Student: The target is an ARM repeat superfamily protein from Mesangiospermae, possibly just one domain of it: MQFQGCINLTVNLLQSESSSACEAAAGLLRSISSVNVYRDVVAESGAIEEITGLLSQPSLTPEVMEQSLCILWNLSVDEKLRVKIANPDVLPLLIKSLEDEDLRVKEAAGGVLANLTLTHSNHKIMVEAGIVPKLVSVLSLF

The starting design is a 64-residue minibinder: MDEEELEKVESAIEDFRKKVDELKKLAKKSNDKDDKKELKELAKHYKRKLIFARIILRNLFFDP

The two are predicted to dock like this:
């Protein structure tokens, strides 16, 4: 009840121009989304949409990027949320993140994408988004 | 899926696995604590990448 309102406010803070506020919000949402009972509430508060916007920003810090991907990773445990996450706006950003310079970002992106493959209806759109040639490229960069 | 593309991914995975094994061997041979720690962390990173690649490949093409 009170916690629902806090989740809504925290999701809105992902849009904050304050880098520290955005980072704090992302970290809190990561913790909240790791709890099964709050997963749907986090998604219903618009977290997937807000994170899509964040990941589209060219100057996002690795810390916020990792936290955002970890939120998506936590949400992707739920099959219906996998379908929502595997969309044309987010998929290219996830696949691009496999080549990020930050190790934590790479690992989180891999985790999200691996979970998304658990839902068969996602397979066509993931292949069409170029995940296969990206895997070859990433594995060739030693 | 294109059979040629699948072979490229499988070959890249196998080459990558060999490099992870090489990193583990280098870590065992190192007497420098900082080098040993750095090599182990790098091996962990690449092992995680390999695990995700194998899961993705299996689910997309081999397991419903």
């Amino acid at each position: 009840m009170q916690f629902q309102g806090c989740i809504n406010l925290t999701v809105n803070l992902l849009q904050s121009e304050s880098s520290s506020a955005c980072e704090a919000a992302a970290g809190l949402l990561r913790s909240i989304s790791s709890v099964n009972v709050y997963r749907d509430v986090v998604a219903e508060s618009g977290a997937i949409e807000e994170i899509t916007g964040l990941l589209s920003q060219p100057s996002l810090t690795p810390e916020v990027m990792e936290q955002s991907l970890c939120i998506l990773w936590n949400l992707s445990v739920d099959e219906k949320l996998r379908v929502k996450i595997a969309n044309p706006d987010v998929l290219p950003l996830l696949i691009k993140s496999l080549e990020d310079e930050d190790l934590r970002v790479k690992e989180a992106a891999g985790g999200v994408l691996a979970n998304l493959t658990l839902t068969h209806s996602n397979h066509k759109i993931m292949v069409e988004a170029g995940i296969v040639p990206k895997l070859v490229s990433v594995l060739s960069l030693f | 899926m294109d059979e040629e593309e699948l072979e490229k991914v499988e070959s890249a995975i196998e080459d990558f696995r060999k490099k992870v094994d090489e990193l583990k061997k280098l870590a065992k041979k190192s007497n420098d604590k900082d080098d040993k720690k750095e090599l182990k962390e790098l091996a962990k990173h690449y092992k995680r990448k390999l695990i995700f690649a194998r899961i993705i490949l299996r689910n997309l093409f081999f397991d419903p």

Where do they meet?

Tutor: The binder lays two helices on a largely hydrophobic, helical surface running from the target's L103 to F142, with charged K106 and E107 toward one side. Residues numbered above 64 always belong to the target, and all mutations are in the binder. Every structure and binding effect here is computed, not measured.

Student: What do A53→F and I56→L do together?

Tutor: Predicted affinity falls sharply, and the mutant has no reliable pose. In the parent sequence, our best design so far, both sit on helix 2: A53 rests against L139, and I56 nestles among L113, A114, T117, I131 and L135. A bulky ring or a differently branched chain may not fit there, but either could be responsible.

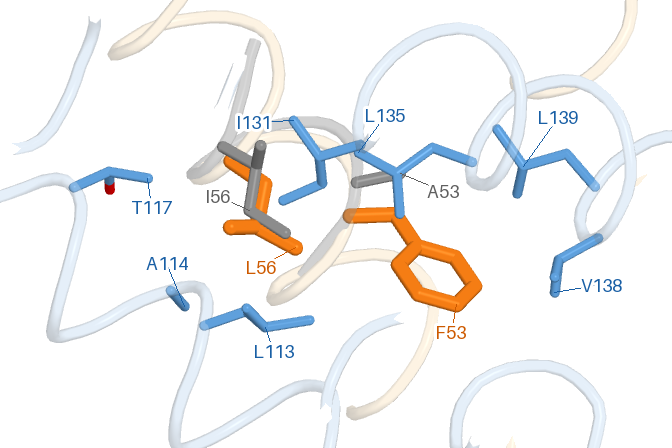
I56→L and A53→F near L113, I131, L135 and L139, with old side chains gray, new ones orange and target residues blue. Throughout, dashed lines are the polar contacts of just the one model drawn; a bond that most other predictions lack is treated as absent in the text.

Student: How about V20→I, R48→S and F52→A?

Tutor: Predicted affinity falls, and the binder's placement becomes uncertain. V20 only grazes F142, while R48 lies against E107 and F52 covers W73, E107, G110 and G111. Without a dependable structure, the loss cannot be traced to any one change.

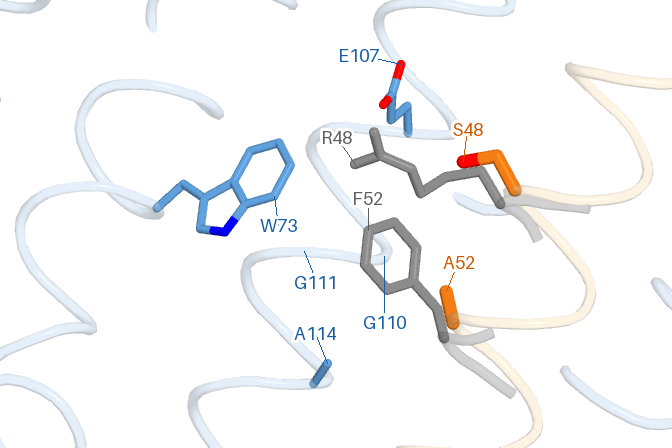
F52→A and R48→S with the target's W73, E107, G110 and G111.

Student: And V20→E with Y46→I?

Tutor: Again predicted affinity falls, with no trustworthy pose. Y46 leans on F142, and V20 is just within reach of it. A carboxylate may be unwelcome beside that ring, or isoleucine may replace tyrosine poorly.

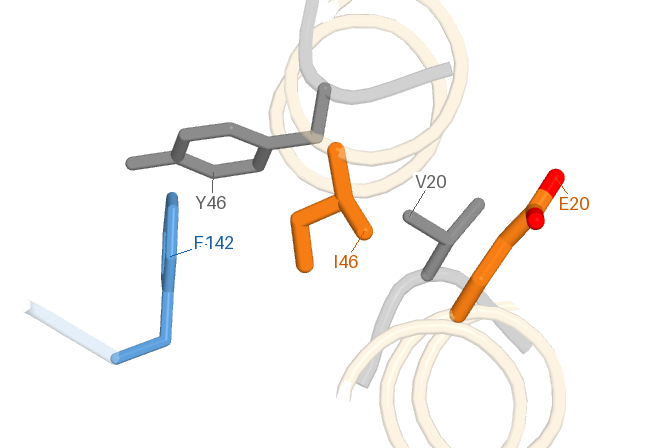
Y46→I and V20→E around the target's F142.

Student: What about F16→V and K49→G?

Tutor: Predicted affinity holds about level, so the parent sequence stays. Valine keeps F16's contact with F142 but loses L139. Glycine gives up K49's packing on V138 and L139, while removing a positive charge near the target's K106. Elsewhere, K19 gains a hydrogen bond to the F142 backbone and F52 reaches A114. Gains and losses may cancel.

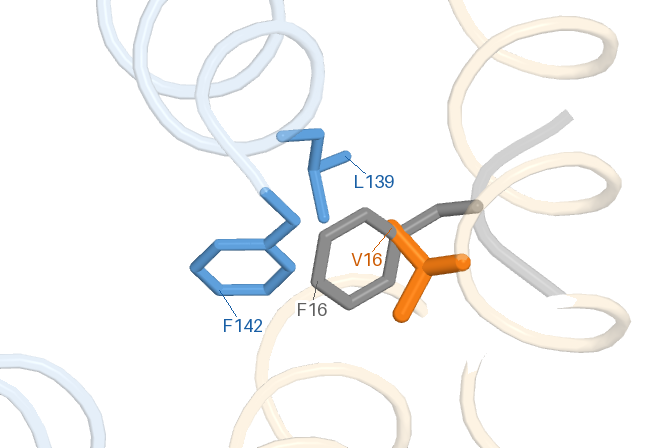
F16→V beside the target's L139 and F142.

Student: Suppose we make K19→E and D63→E.

Tutor: Predicted affinity falls, and no binding mode is clear. K19 on helix 1 lies against F142, whereas D63 in the tail scarcely meets H120. Reversing the charge beside F142 seems the likelier cause, though it is not isolated.

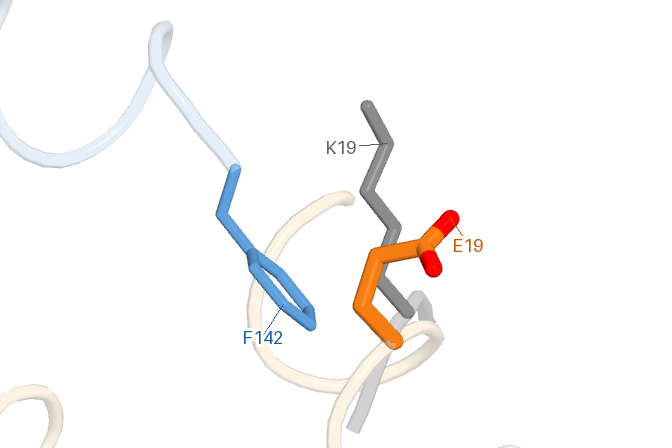
K19→E next to the target's F142.

Student: What does Y46→K do alone?

Tutor: Predicted affinity rises, and this mutant becomes the parent sequence. Lysine still packs on F142 and adds a hydrogen bond to its backbone, while V20 settles against it too. A flexible chain with a terminal donor plausibly serves both needs. F142 ends the target sequence shown, so this contact could differ in a longer protein.

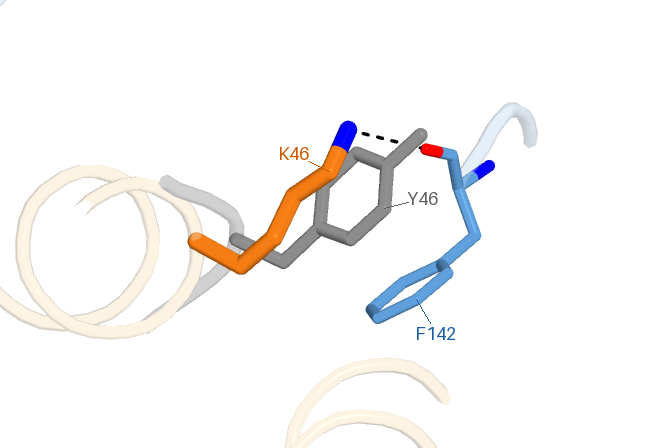
Y46→K alongside the target's F142.

Student: And I55→V?

Tutor: There is little change in predicted affinity, and I55 stays. Both side chains touch A114, so the extra carbon appears dispensable.

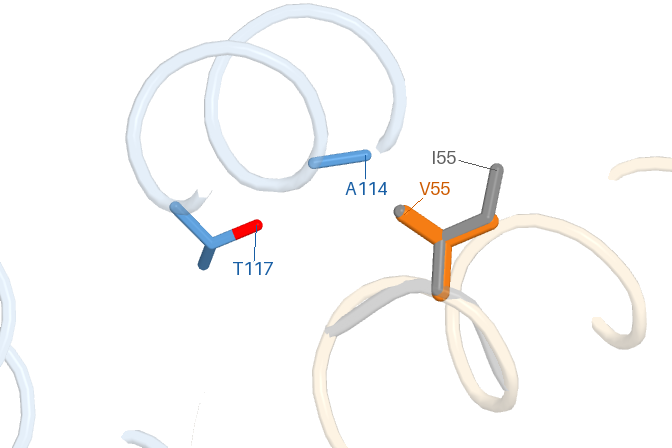
I55→V near the target's A114 and T117.

Student: What happens with E5→K?

Tutor: Predicted affinity falls steeply, leaving no credible pose. E5, early in helix 1, rests on V132, a contact that does not explain such a loss. Glutamate may favor the start of the helix, where negative charge is generally stabilizing.

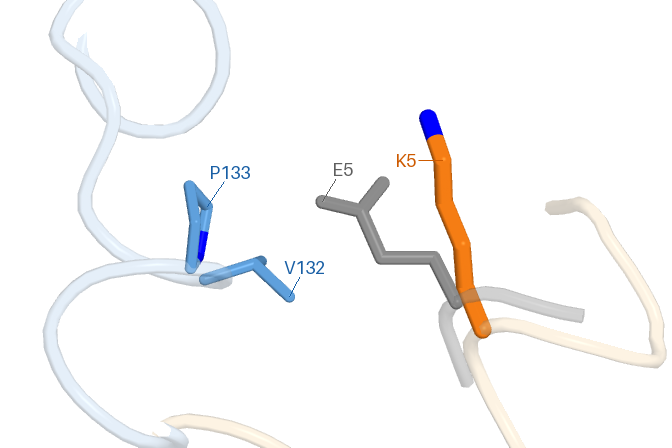
E5→K by the target's V132 and P133.

Student: How does H45→F fare?

Tutor: It brings a large fall in predicted affinity. Histidine packs on L103 and hydrogen-bonds to E107. Phenylalanine touches L103, R104 and E107 but cannot make that bond, and the binder's V20 and L23 lose contact with F142. The carboxylate of E107 probably needs a polar partner here.

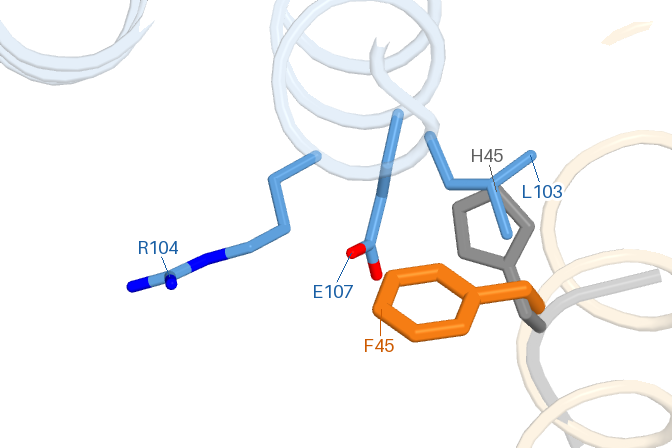
H45→F among the target's L103, R104 and E107.

Student: What about M1→P with L60→I?

Tutor: Predicted affinity rises, and both are carried forward. Proline rests on V127, where methionine has no stable contact in the parent sequence. Isoleucine keeps leucine's neighbors, T117, H123 and V127. The binder's P64 gains a backbone hydrogen bond to H120, although I13 slips off L139. The chain ends may be better seated, but neither mutation can claim that alone.

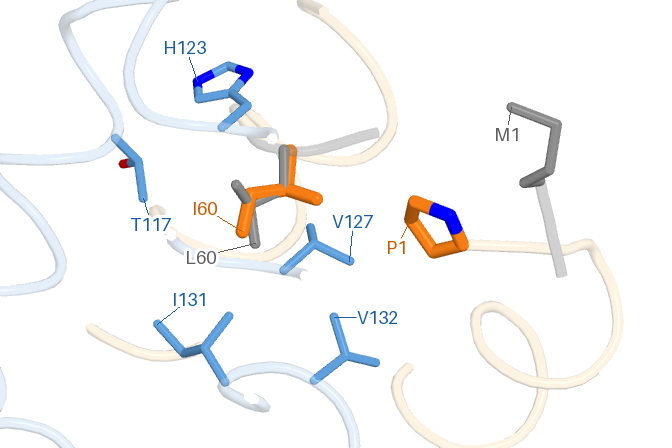
L60→I and M1→P with the target's T117, H123 and V127.

Student: And I13→M?

Tutor: Predicted affinity falls, so it is set aside. Methionine packs on L139, which isoleucine only brushes, but K49 loses its own contact with L139. That exchange does not clearly account for the drop.

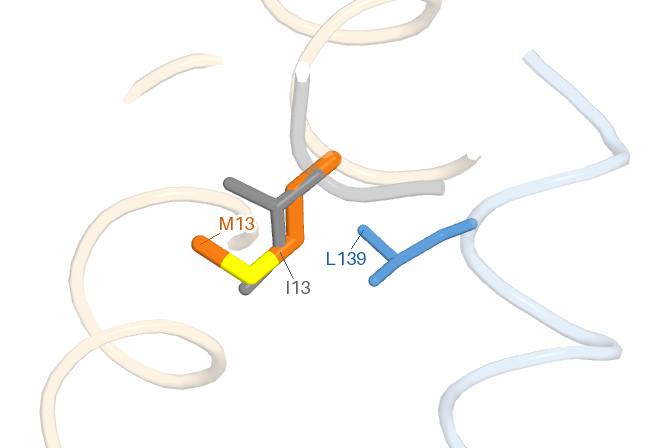
I13→M beside the target's L139.

Student: What does V9→A do?

Tutor: It leaves predicted affinity much the same, and V9 is retained. Alanine largely withdraws from V136, while the binder's L57 comes against L135, perhaps compensating.

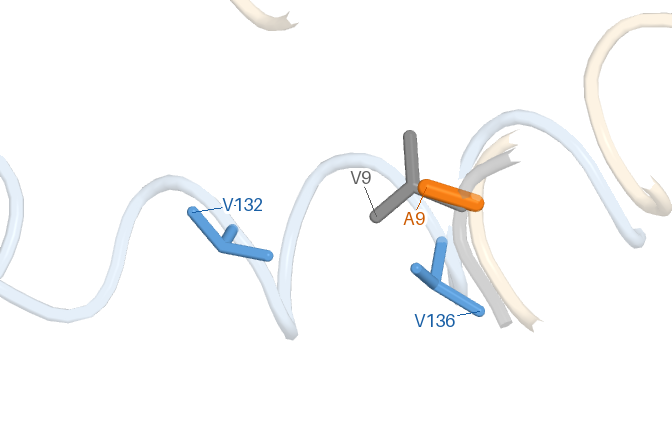
V9→A near the target's V132 and V136.

Student: How about F16→A, F52→A and L57→V together?

Tutor: Predicted affinity rises, giving a new parent sequence. A16 still touches L139 and F142. A52 keeps only G110 from phenylalanine's broad footprint, and V57 skims L135, where leucine has no steady contact. K49 moves from V138 to K106 and F142, and D63 meets H120, while L23's contact with F142 and K46's hydrogen bond disappear.

Smaller side chains may let the helices sit closer, though the credit belongs to the set. F52→A also appears in an earlier losing mutant, so its companions or background evidently matter.

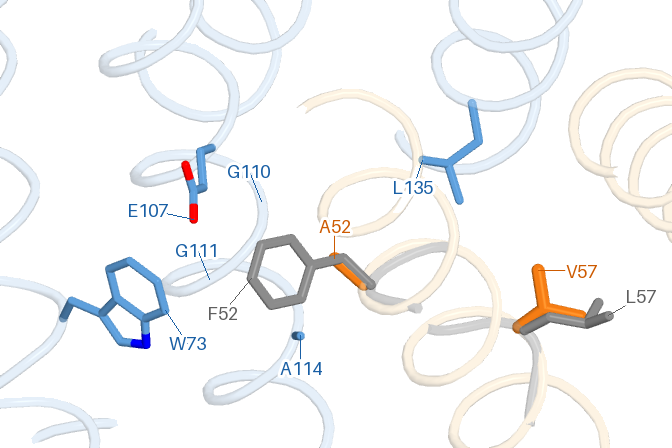
F52→A and L57→V with the target's W73, G110, G111 and L135.

Student: What about K49→I?

Tutor: Predicted affinity rises, and the mutation is kept. Lysine packs on K106 and F142, with its charge close to that of K106. Isoleucine keeps both contacts and adds E107. K46 also recovers its bond to the F142 backbone, V9 reaches V132 and H45 reaches R104. The likely benefit is removing repulsion while still filling the space, which the earlier glycine cannot do.

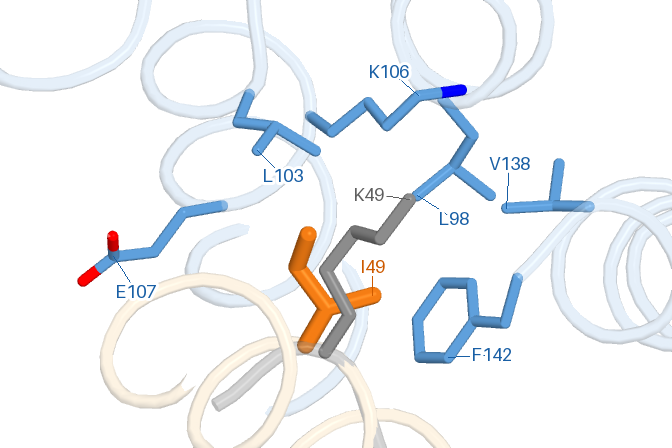
K49→I among the target's K106, E107 and F142.

Student: And D35→T, K44→R and R48→S?

Tutor: Predicted affinity barely moves, and none is adopted. Positions 35 and 44 have no lasting target contact before or after. Serine trades R48's salt bridge with E107 for a hydrogen bond, while H45 loses R104 and D63 stops packing on H120. A neutral polar partner seems adequate at 48 in this setting.

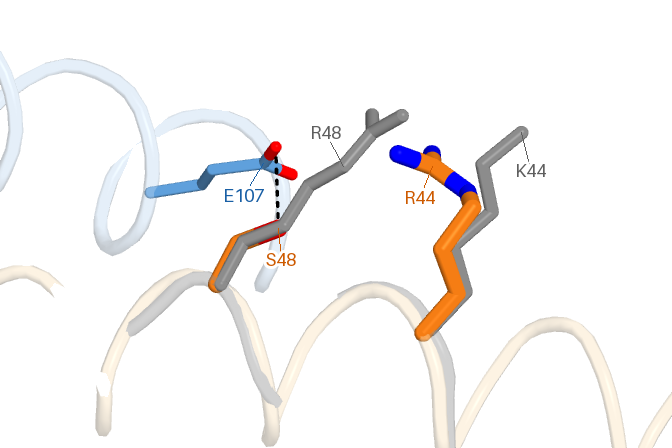
R48→S and K44→R, with the target's E107.

Student: What happens with H45→R?

Tutor: Predicted affinity is essentially unchanged, so histidine stays. Arginine still packs on L103 and R104, and replaces the hydrogen bond to E107 with a salt bridge. Set against phenylalanine, this suggests that a donor matters more than a ring.

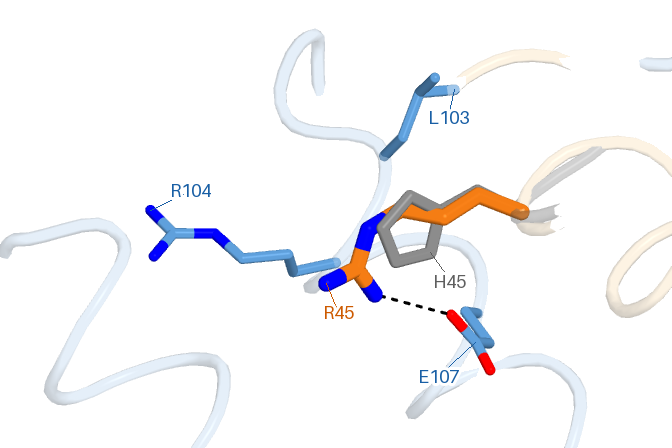
H45→R by the target's L103, R104 and E107.

Student: What about K44→R by itself?

Tutor: No real shift in predicted affinity follows, and K44 remains. Neither side chain, here on helix 2, engages the target steadily.

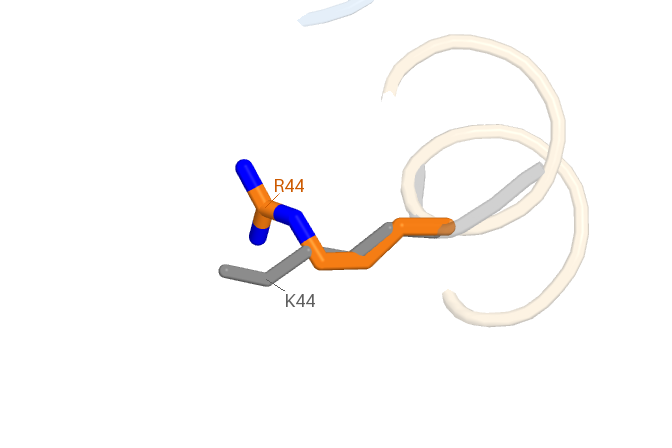
K44→R, with no target residue close enough to draw.

Student: And I13→M in the present parent sequence?

Tutor: This time predicted affinity stays about even, and I13 is kept. Both residues now pack on L139. The earlier penalty apparently depends on the surroundings, which have since changed, including at binder positions 16 and 49.

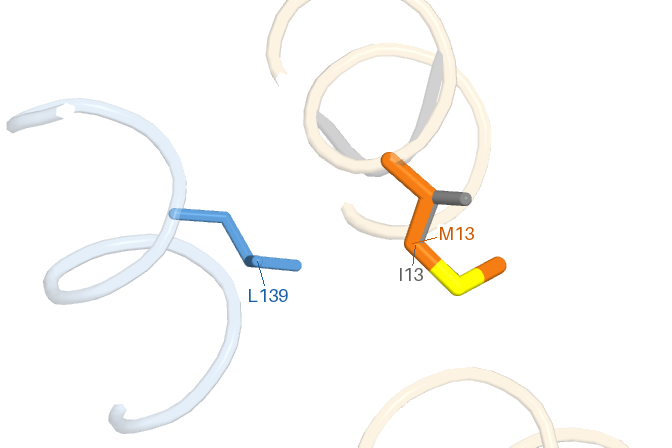
I13→M and the target's L139.

Student: How about H45→R with D63→G?

Tutor: Predicted affinity remains similar, and the parent sequence stands. R45 forms its salt bridge with E107 but also sits near the like charge of R104. Glycine loses D63's packing and backbone hydrogen bond with H120, which suggests those contacts are not essential.

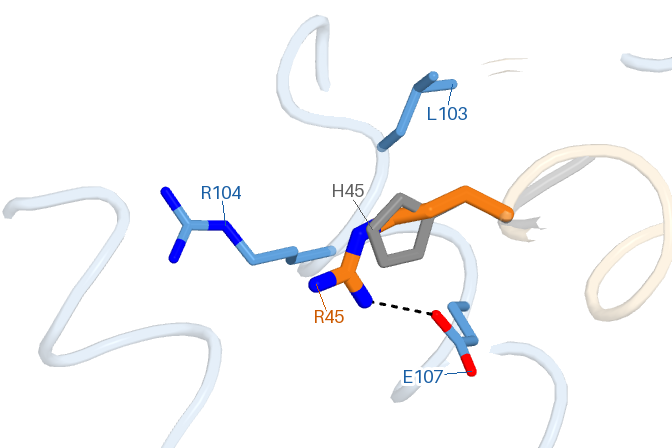
H45→R amid the target's L103, R104 and E107.

Student: Which design is best overall?

Tutor: The one carrying M1→P, F16→A, Y46→K, K49→I, F52→A, L57→V and L60→I. Its predicted affinity is far above the start, and its interface is modelled with confidence.

Its sequence is: PDEEELEKVESAIEDARKKVDELKKLAKKSNDKDDKKELKELAKHKKRILIAARIIVRNIFFDP

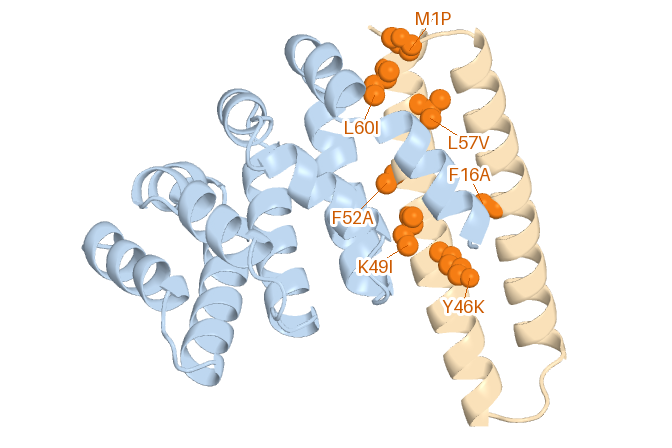
The final complex, with the target pale blue, the binder pale orange and side chains that differ from the start as orange spheres.

Student: So what does this target want from a binder?

Tutor: The predictions favor compact hydrophobic side chains through the middle: binder I56 among L113, A114, T117, I131 and L135, alanines at 16, 52 and 53 against L139, F142 and G110, and uncharged I49 beside K106. At one end, binder P1 and I60 cover V127, while E5, V9 and F61 meet V132.

Around the edge they favor hydrogen bonding: histidine or arginine at 45 and arginine or serine at 48 for E107, lysine at 46 for the F142 backbone, and the untested N59 for T117. Positions 9, 44 and 55 tolerate the conservative changes tried.

They disfavor phenylalanine at 45, lysine at 5 and a positive charge at 49. With less certainty, since these come from combined mutations, they also argue against pairing a bulky 53 with a reshaped 56, and against acidic side chains at 19 or 20, next to F142.